# Editing a minibinder against protease inhibitor Inh

An arginine on a helical stretch, with a lysine next to it, formed a conspicuous positive patch at the site modelled on protease inhibitor Inh from Hyphomicrobiales. All structures and binding outcomes described here came from computational prediction, and none was measured.

The target sequence, possibly one domain of the protein: MRTARLPSDRSPCRFLMPLIVLAVFAGAPARAEEPLSSVIADGKPWEMIVVKRKASNILVFRPDGGGTISDSLVSINPTWRAAPGGICIRPRPEEAEKCLQLTRTKAGIEASQNGKTVWVLKR

The starting 63-residue minibinder: MKVKPYLKEVSEKEADEILEEIMKEYGLKAKDLDIEESPYGGYEVYDKNNNLYARFPIDPKKQ

A model of the two together, with the target as the first chain:
Amino acid sequence: MRTARLPSDRSPCRFLMPLIVLAVFAGAPARAEEPLSSVIADGKPWEMIVVKRKASNILVFRPDGGGTISDSLVSINPTWRAAPGGICIRPRPEEAEKCLQLTRTKAGIEASQNGKTVWVLKR
Amino acid sequence: MKVKPYLKEVSEKEADEILEEIMKEYGLKAKDLDIEESPYGGYEVYDKNNNLYARFPIDPKKQ
Repeated sequence: MRTARLPSDRSPCRFLMPLIVLAVFAGAPARAEEPLSSVIADGKPWEMIVVKRKASNILVFRPDGGGTISDSLVSINPTWRAAPGGICIRPRPEEAEKCLQLTRTKAGIEASQNGKTVWVLKR
Repeated sequence: MKVKPYLKEVSEKEADEILEEIMKEYGLKAKDLDIEESPYGGYEVYDKNNNLYARFPIDPKKQ
């Protein structure tokens, strides 16, 4: 008497939903796919390989839209922003943005331009 | 590699002049070059053997 008819029936659905919403709330944020730009921009270093040259670089993007890209010769402070399915990067303040599509693969995160992978990010 | 890359920040006109000097110094012709956008901004100049000769940052607003 104390159990079966109340939880599975519809009568007090609205009032039970607030308490169950606490549990749904805990699950709902985890269900949304995090954009790959946000995965990249966690403030920790990535190895960024320029595919054509097999050249290794270090990429650090931060949640605030700043970052660094560096190798043994030079270091710059690019900015970035999220874009649909990708990321747009401005290497220097005076340059145009370069937008790349992002795909997660077994090799890491691949960045492509015009359908061709130009960078691979590994961690 | 024995080639030292040219990494000086220059204008577009200066980059063209320096590239001509690099080509003369290393015996390169335009057909021997492979020029591409740089992850560091501007462009990079390679030969067909993946040797880097220059990395030219282009700044159109400082001209």

That arginine, target Arg53, and its neighbour Lys52 formed salt bridges with binder Asp34 and Glu36. Binder Tyr40 lay against target Asn57, Ile69, Ser70, Asp71, Val74 and Ile76, while binder Glu37 and Arg55 paired with target Lys98 and Asp71, respectively. Each variant was made from, and compared with, the best design so far, called the incumbent.

## E9D + P39K + Y40F + G41A

These edits were predicted to weaken binding greatly. Binder Tyr40 had hydrogen-bonded to target Asn57 and the backbone of Ser70 and Asp71, which phenylalanine's side chain cannot do. Binder Pro39, which had grazed a hydrophobic target surface including Met48 and Trp119, gave way to a charged residue. The variant could not be placed reliably on the target, and no single edit could be blamed.

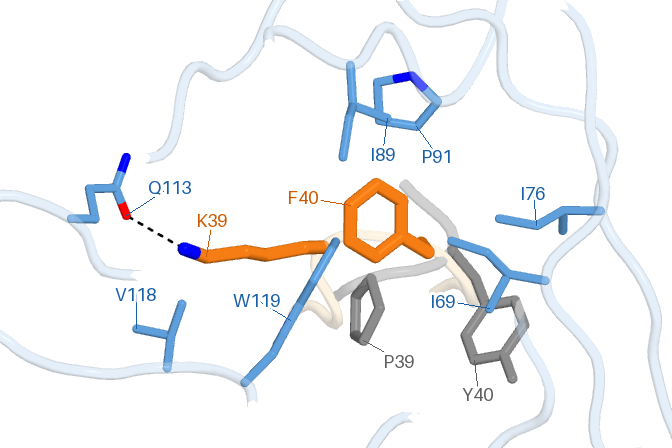
Y40F and P39K, with old side chains in gray, new ones in orange and target residues, including Ile69, Pro91 and Trp119, in blue. Throughout, dashed lines are the polar contacts of just the one model drawn; the text counts only contacts that most of the models share.

## N50D

Predicted binding was weaker with N50D. Binder Asn50 had rested against target Arg53, hydrogen-bonding to both its side chain and its backbone. Aspartate made a salt bridge instead, and binder Pro5 settled against target Leu73. The new charge pair apparently did not make up for the amide, which can donate hydrogen bonds as well as accept them.

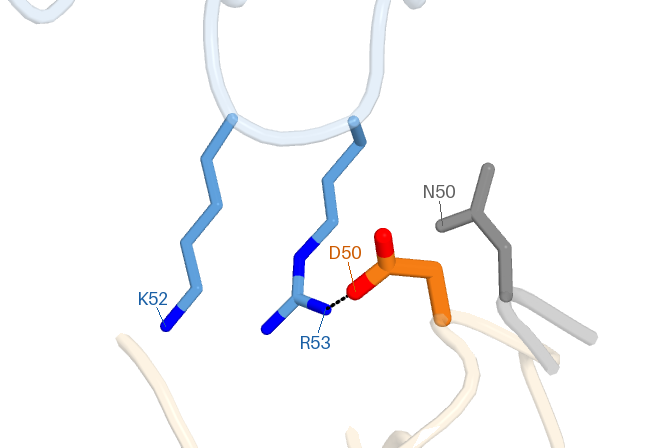
N50D beside target Lys52 and Arg53.

## P5D

P5D was far inferior by the score. Binder Pro5 had only brushed target Leu73, and aspartate made no lasting contact. Elsewhere, binder Asn50 lost its hydrogen bond to the backbone of target Arg53. Proline's rigidity may have helped shape the loop, but the contacts hardly explained so large an effect.

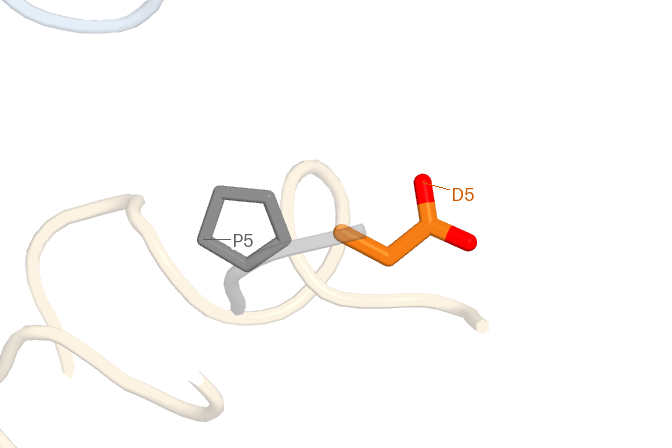
P5D, with the old binder superimposed on the new pose and no target residue near enough to draw.

## L7A + D34S + Y40F + P57T

This combination was predicted to be very harmful, and it yielded no dependable model of the complex. Binder Leu7 had leaned on target Leu73, binder Asp34 had paired with target Lys52 and Arg53, and binder Pro57 had lain against target Arg92. Hydrophobic bulk, a complementary charge and the hydroxyl of binder Tyr40 were removed together, so their contributions could not be separated.

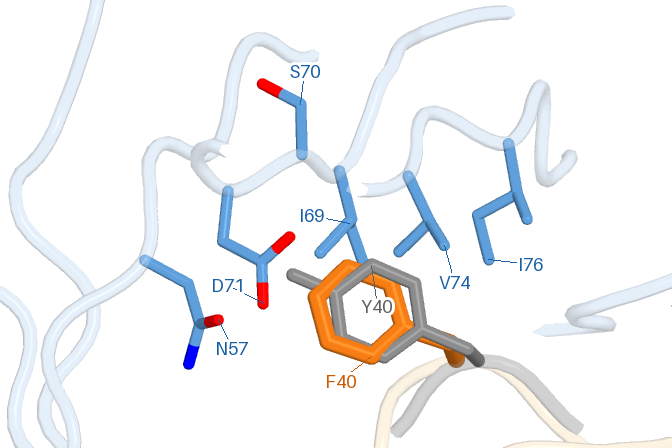
Y40F among target Asn57, Ile69, Ser70, Asp71, Val74 and Ile76.

## E9K + E37I + Y40F + D59T

The variant had much weaker predicted binding. Binder Phe40 kept tyrosine's packing partners but none of its hydrogen bonds. Binder Ile37 exchanged the salt bridge to target Lys98 for packing against Lys98, Leu100, Gln113 and Trp119. The edits at positions 9 and 59 removed acids from near target Glu94, and binder Thr59 hydrogen-bonded to target Lys98.

The binder also shifted. Despite some new contacts, its Asp34 and Glu36 lost their salt bridges to target Arg53, and its Asn50 lost the bond to that residue's backbone. The added packing seemingly could not replace these polar interactions.

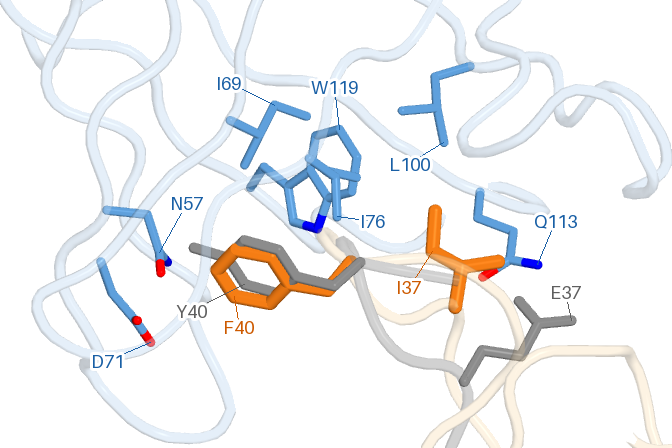
Y40F and E37I, with target residues including Asn57, Asp71, Leu100 and Trp119.

## G41D

On its own, G41D was predicted to weaken binding severely. Binder Gly41 had sat lightly against target Pro91, Arg92 and Glu95, and the variant had no trustworthy bound position. Aspartate may have crowded this spot, repelled target Glu95 or strained a backbone shape suited to glycine.

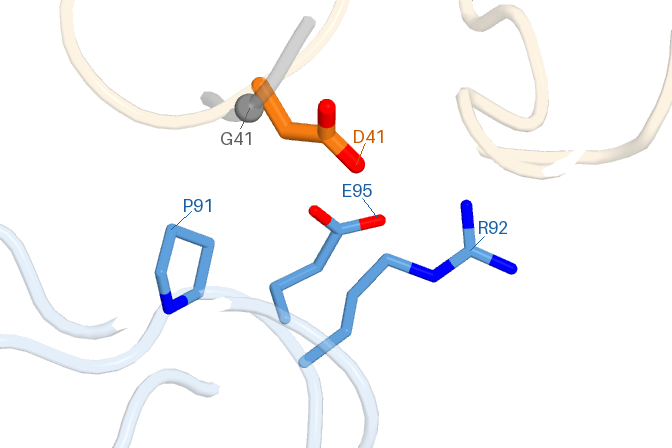
G41D next to target Pro91, Arg92 and Glu95.

## E9M + E36Q + E37L + P57V

By the score, this set was greatly inferior to the incumbent. It removed the charges with which binder Glu36 had engaged target Lys52 and Arg53, and binder Glu37 had engaged target Lys98. That loss was a plausible cause, although the complex was too uncertain for any new contacts to be read.

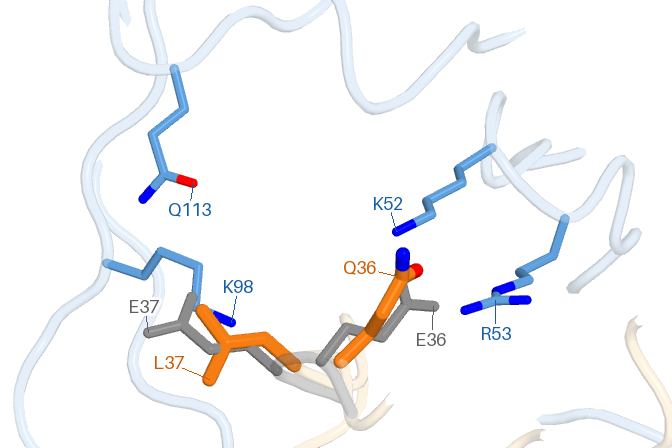
E37L and E36Q near target Lys52, Arg53, Lys98 and Gln113, with the variant superimposed on the earlier design's pose.

## Y6P + D34E + P39V + P57R

These edits were predicted to strengthen binding greatly, and the variant became the incumbent. Binder Val39 nestled against target Met48 and Trp119, which proline had only skimmed. Binder Arg57 preserved the packing against target Arg92, despite their like charges, and added salt bridges to target Glu94 and Glu95. Binder Glu34 paired with target Arg53 but not Lys52, and binder Pro6 made a faint new contact with target Leu73.

Elsewhere, binder Lys4 gained a salt bridge to target Asp71, while binder Gly42 lost its backbone hydrogen bond to target Glu95. Better hydrophobic fit at position 39 and charge pairing at position 57 were the likeliest explanations, though neither was tested alone.

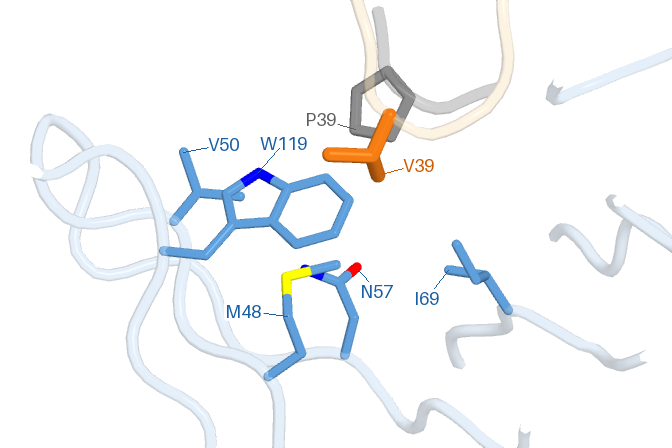
P39V near target Met48, Val50 and Trp119, with the old binder superimposed on the new pose.

## M23S

M23S was predicted to be harmful. Neither methionine nor serine at this position in the binder's helix held a contact with the target, and binder Glu34 even gained a salt bridge to target Lys52. The contacts did not explain the result, although serine may have supported the helix or its packing less well.

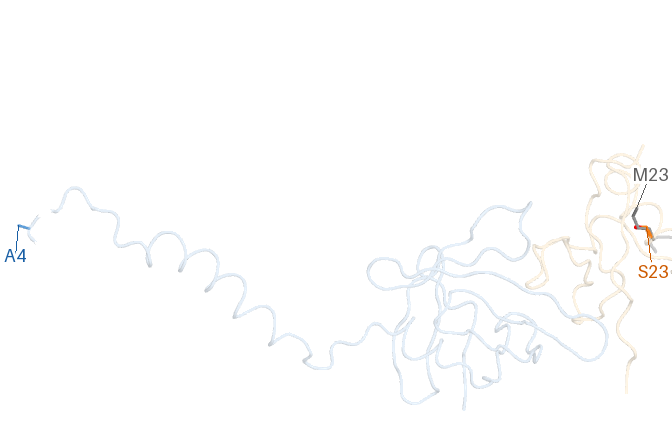
M23S shown with target Ala4.

## K4E + L7R + M23V + Y40M

Predicted binding became far weaker, and the binder's placement was unresolved. K4E reversed a charge that had complemented target Asp71, and L7R put a charge where leucine had met target Val74. Y40M removed both the aromatic ring and its hydroxyl. Any of these, or the helix edit M23V, could have contributed.

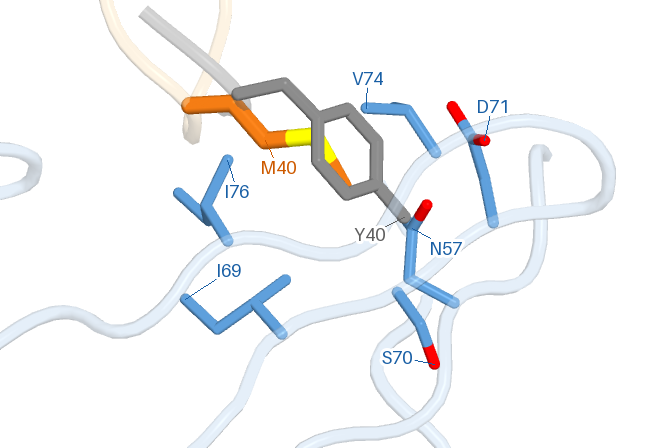
Y40M with target Asn57, Ile69, Ser70, Asp71, Val74 and Ile76.

## R55W

This single edit was markedly inferior by the score. Binder Arg55 had formed a salt bridge with target Asp71, whereas tryptophan lay against target Val74. Binder Lys4 also lost its bridge to Asp71, and binder Leu7 its contact with Val74. The target's aspartate thus lost its positive partners, which suggested that charge mattered more here than hydrophobic bulk.

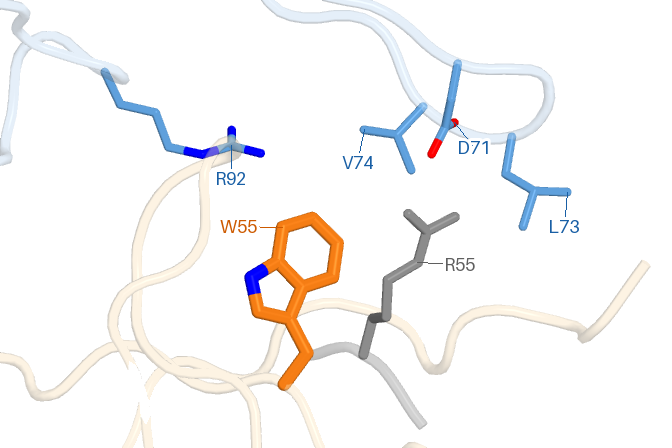
R55W near target Asp71, Leu73, Val74 and Arg92.

## K4R + Y40L + N50E + R57D

Together these edits were predicted to be highly harmful, and no reliable bound arrangement emerged. R57D placed an acid where arginine had paired with target Glu94 and Glu95, probably turning attraction into repulsion. The hydroxyl of binder Tyr40 and the amide of binder Asn50 were also removed, leaving the cause ambiguous.

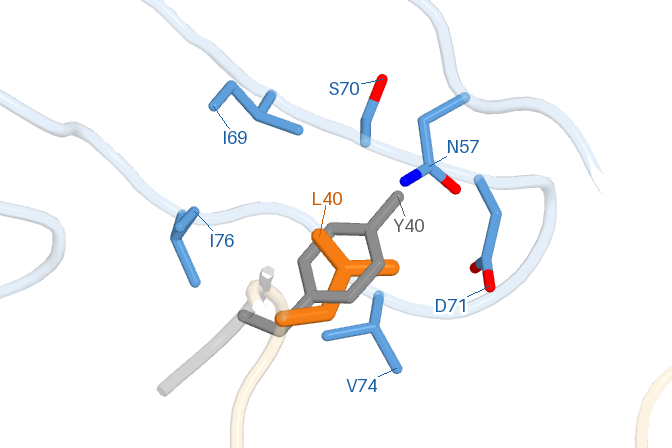
Y40L amid target Asn57, Ile69, Ser70, Asp71, Val74 and Ile76.

## E36D

Predicted binding was stronger with E36D, and the edit was carried forward into a new incumbent. Binder Asp36 retained glutamate's salt bridges to target Lys52 and Arg53 and additionally packed against Lys52. Being shorter by one methylene group, it may have held the same charge more snugly and with less flexibility.

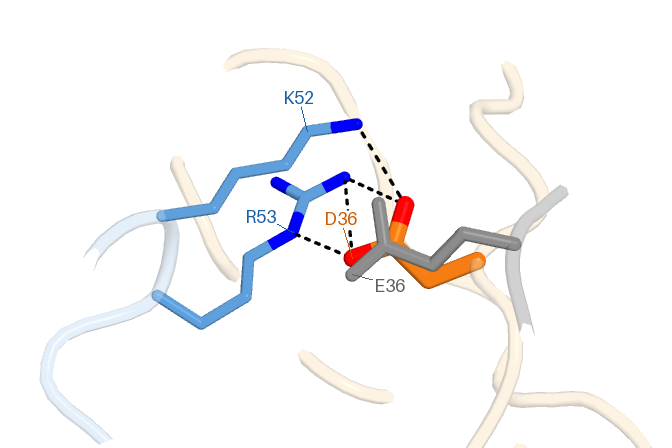
E36D beside target Lys52 and Arg53.

## V3I + L7A + V39F + Y40K

The variant was far inferior by the score. Binder Phe39 reached target Ile69, Ile89, Pro91 and Lys98, keeping Trp119 but leaving Met48. Binder Lys40 still hydrogen-bonded to target Asn57 and formed a salt bridge with Asp71, yet lacked tyrosine's bonds to the target backbone. Binder Ala7 no longer reached target Val74, and position 3 stayed out of contact.

Binder Lys4 also lost its bridge to target Asp71, and binder Asn50 loosened its hold on target Arg53. These scattered losses presumably outweighed the gains.

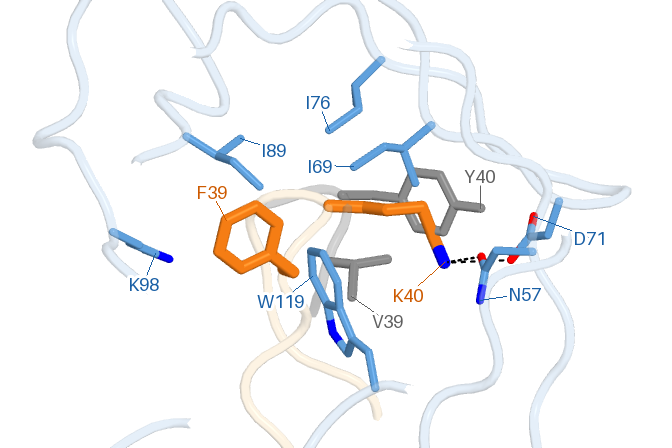
Y40K and V39F, with target residues including Asn57, Asp71, Ile89 and Trp119.

## L7I + E9K + E34D + V39L

This set was predicted to weaken binding substantially. Binder Leu39 added target Ile69 to valine's partners, and binder Asp34 engaged target Lys52 as well as Arg53. However, binder Ile7 lost leucine's contact with target Val74, and binder Tyr40 stopped packing against target Asn57. Position 9 had no persistent partner before or after. The larger residue at 39 may have nudged the neighbouring tyrosine, but the contacts accounted poorly for the size of the drop.

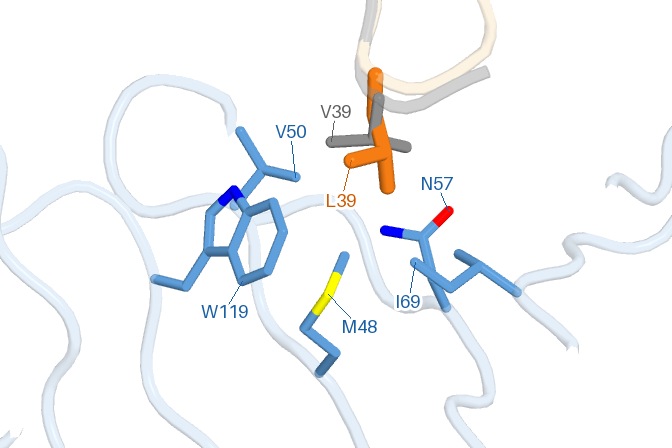
V39L among target Met48, Val50, Asn57, Ile69 and Trp119.

## Y46D

Y46D gave much weaker predicted binding. Binder Tyr46 had lain against target Arg53, and aspartate kept that contact while forming salt bridges to Lys52 and Arg53. Although other contacts also appeared, binder Glu34 and Asp36 lost their bridges to target Arg53, and binder Tyr40 lost its backbone hydrogen bond to target Arg92. The extra acid seemed to compete with those already present.

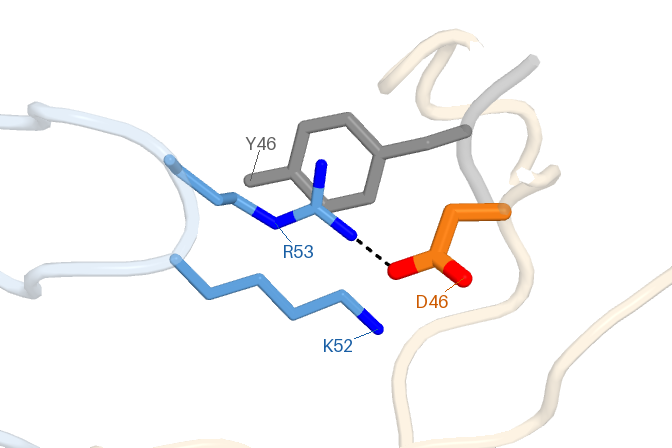
Y46D next to target Lys52 and Arg53.

## L7V + E34D + E37Y + N50T

These edits were predicted to be very harmful. Binder Thr50 only grazed target Arg53, without asparagine's hydrogen bonds. Binder Tyr37 traded the salt bridge with target Lys98 for a hydrogen bond to Glu95, while binder Arg57 lost its bridges to target Glu94 and Glu95. These losses were the more probable causes, since binder Val7 still met target Val74 and binder Asp34 paired with target Lys52 and Arg53.

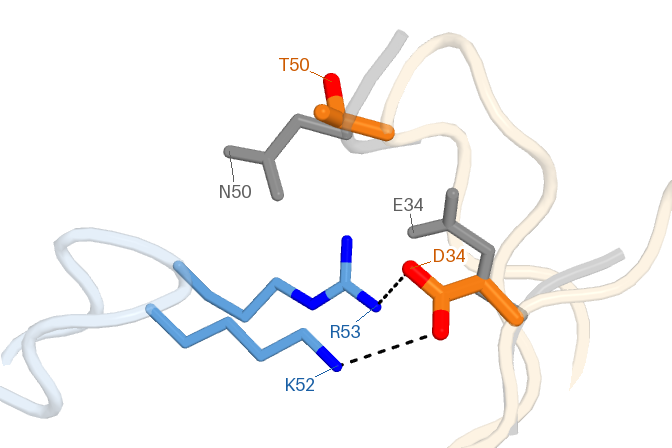
N50T and E34D near target Lys52 and Arg53.

## Y6P + D34E + E36D + P39V + P57R

The best design overall combined Y6P + D34E + P39V + P57R with the later E36D. Its interface was modelled with confidence, and its predicted binding was far stronger than that of the starting design.

Its sequence: MKVKPPLKEVSEKEADEILEEIMKEYGLKAKDLEIDESVYGGYEVYDKNNNLYARFRIDPKKQ

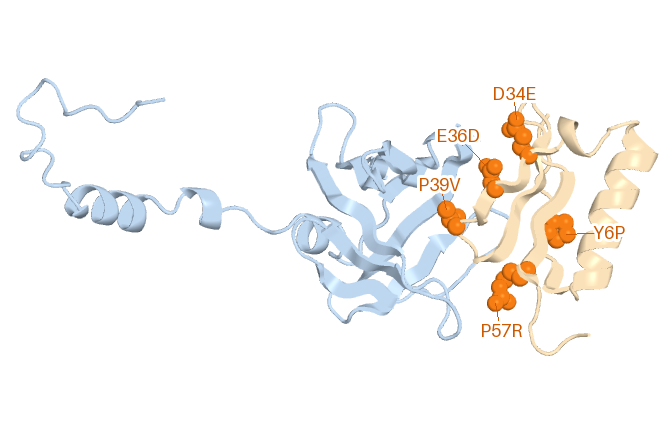
The whole final complex, with the target in pale blue, the binder in pale orange and side chains that differ from the start as orange spheres.

Around target Lys52 and Arg53, the predictions favored acids at binder positions 34 and 36, supported by neutral Tyr46 and Asn50. Aspartate was preferred to glutamate at 36, the only gain traced to a single edit. Other charged target residues were best met by their opposites: Asp71 by binder Lys4 and Arg55, Glu94 and Glu95 by binder Arg57, and Lys98 by binder Glu37. Among these, only Arg55 was edited alone.

On the more hydrophobic surface, the favored design set binder Val39 against target Met48 and Trp119, and binder Leu7 against target Val74. Binder Tyr40 supplied both a ring for packing and a hydroxyl for hydrogen bonding. Every variant that replaced it had far weaker predicted binding, although all carried other edits.

The predictions also favored keeping binder Pro5, Met23 and Gly41, despite their slight or absent contact with the target. They argued against trading the charge at binder position 55 for aromatic bulk, and against adding acids at 46 or 50, where new salt bridges came at the expense of existing interactions with target Arg53.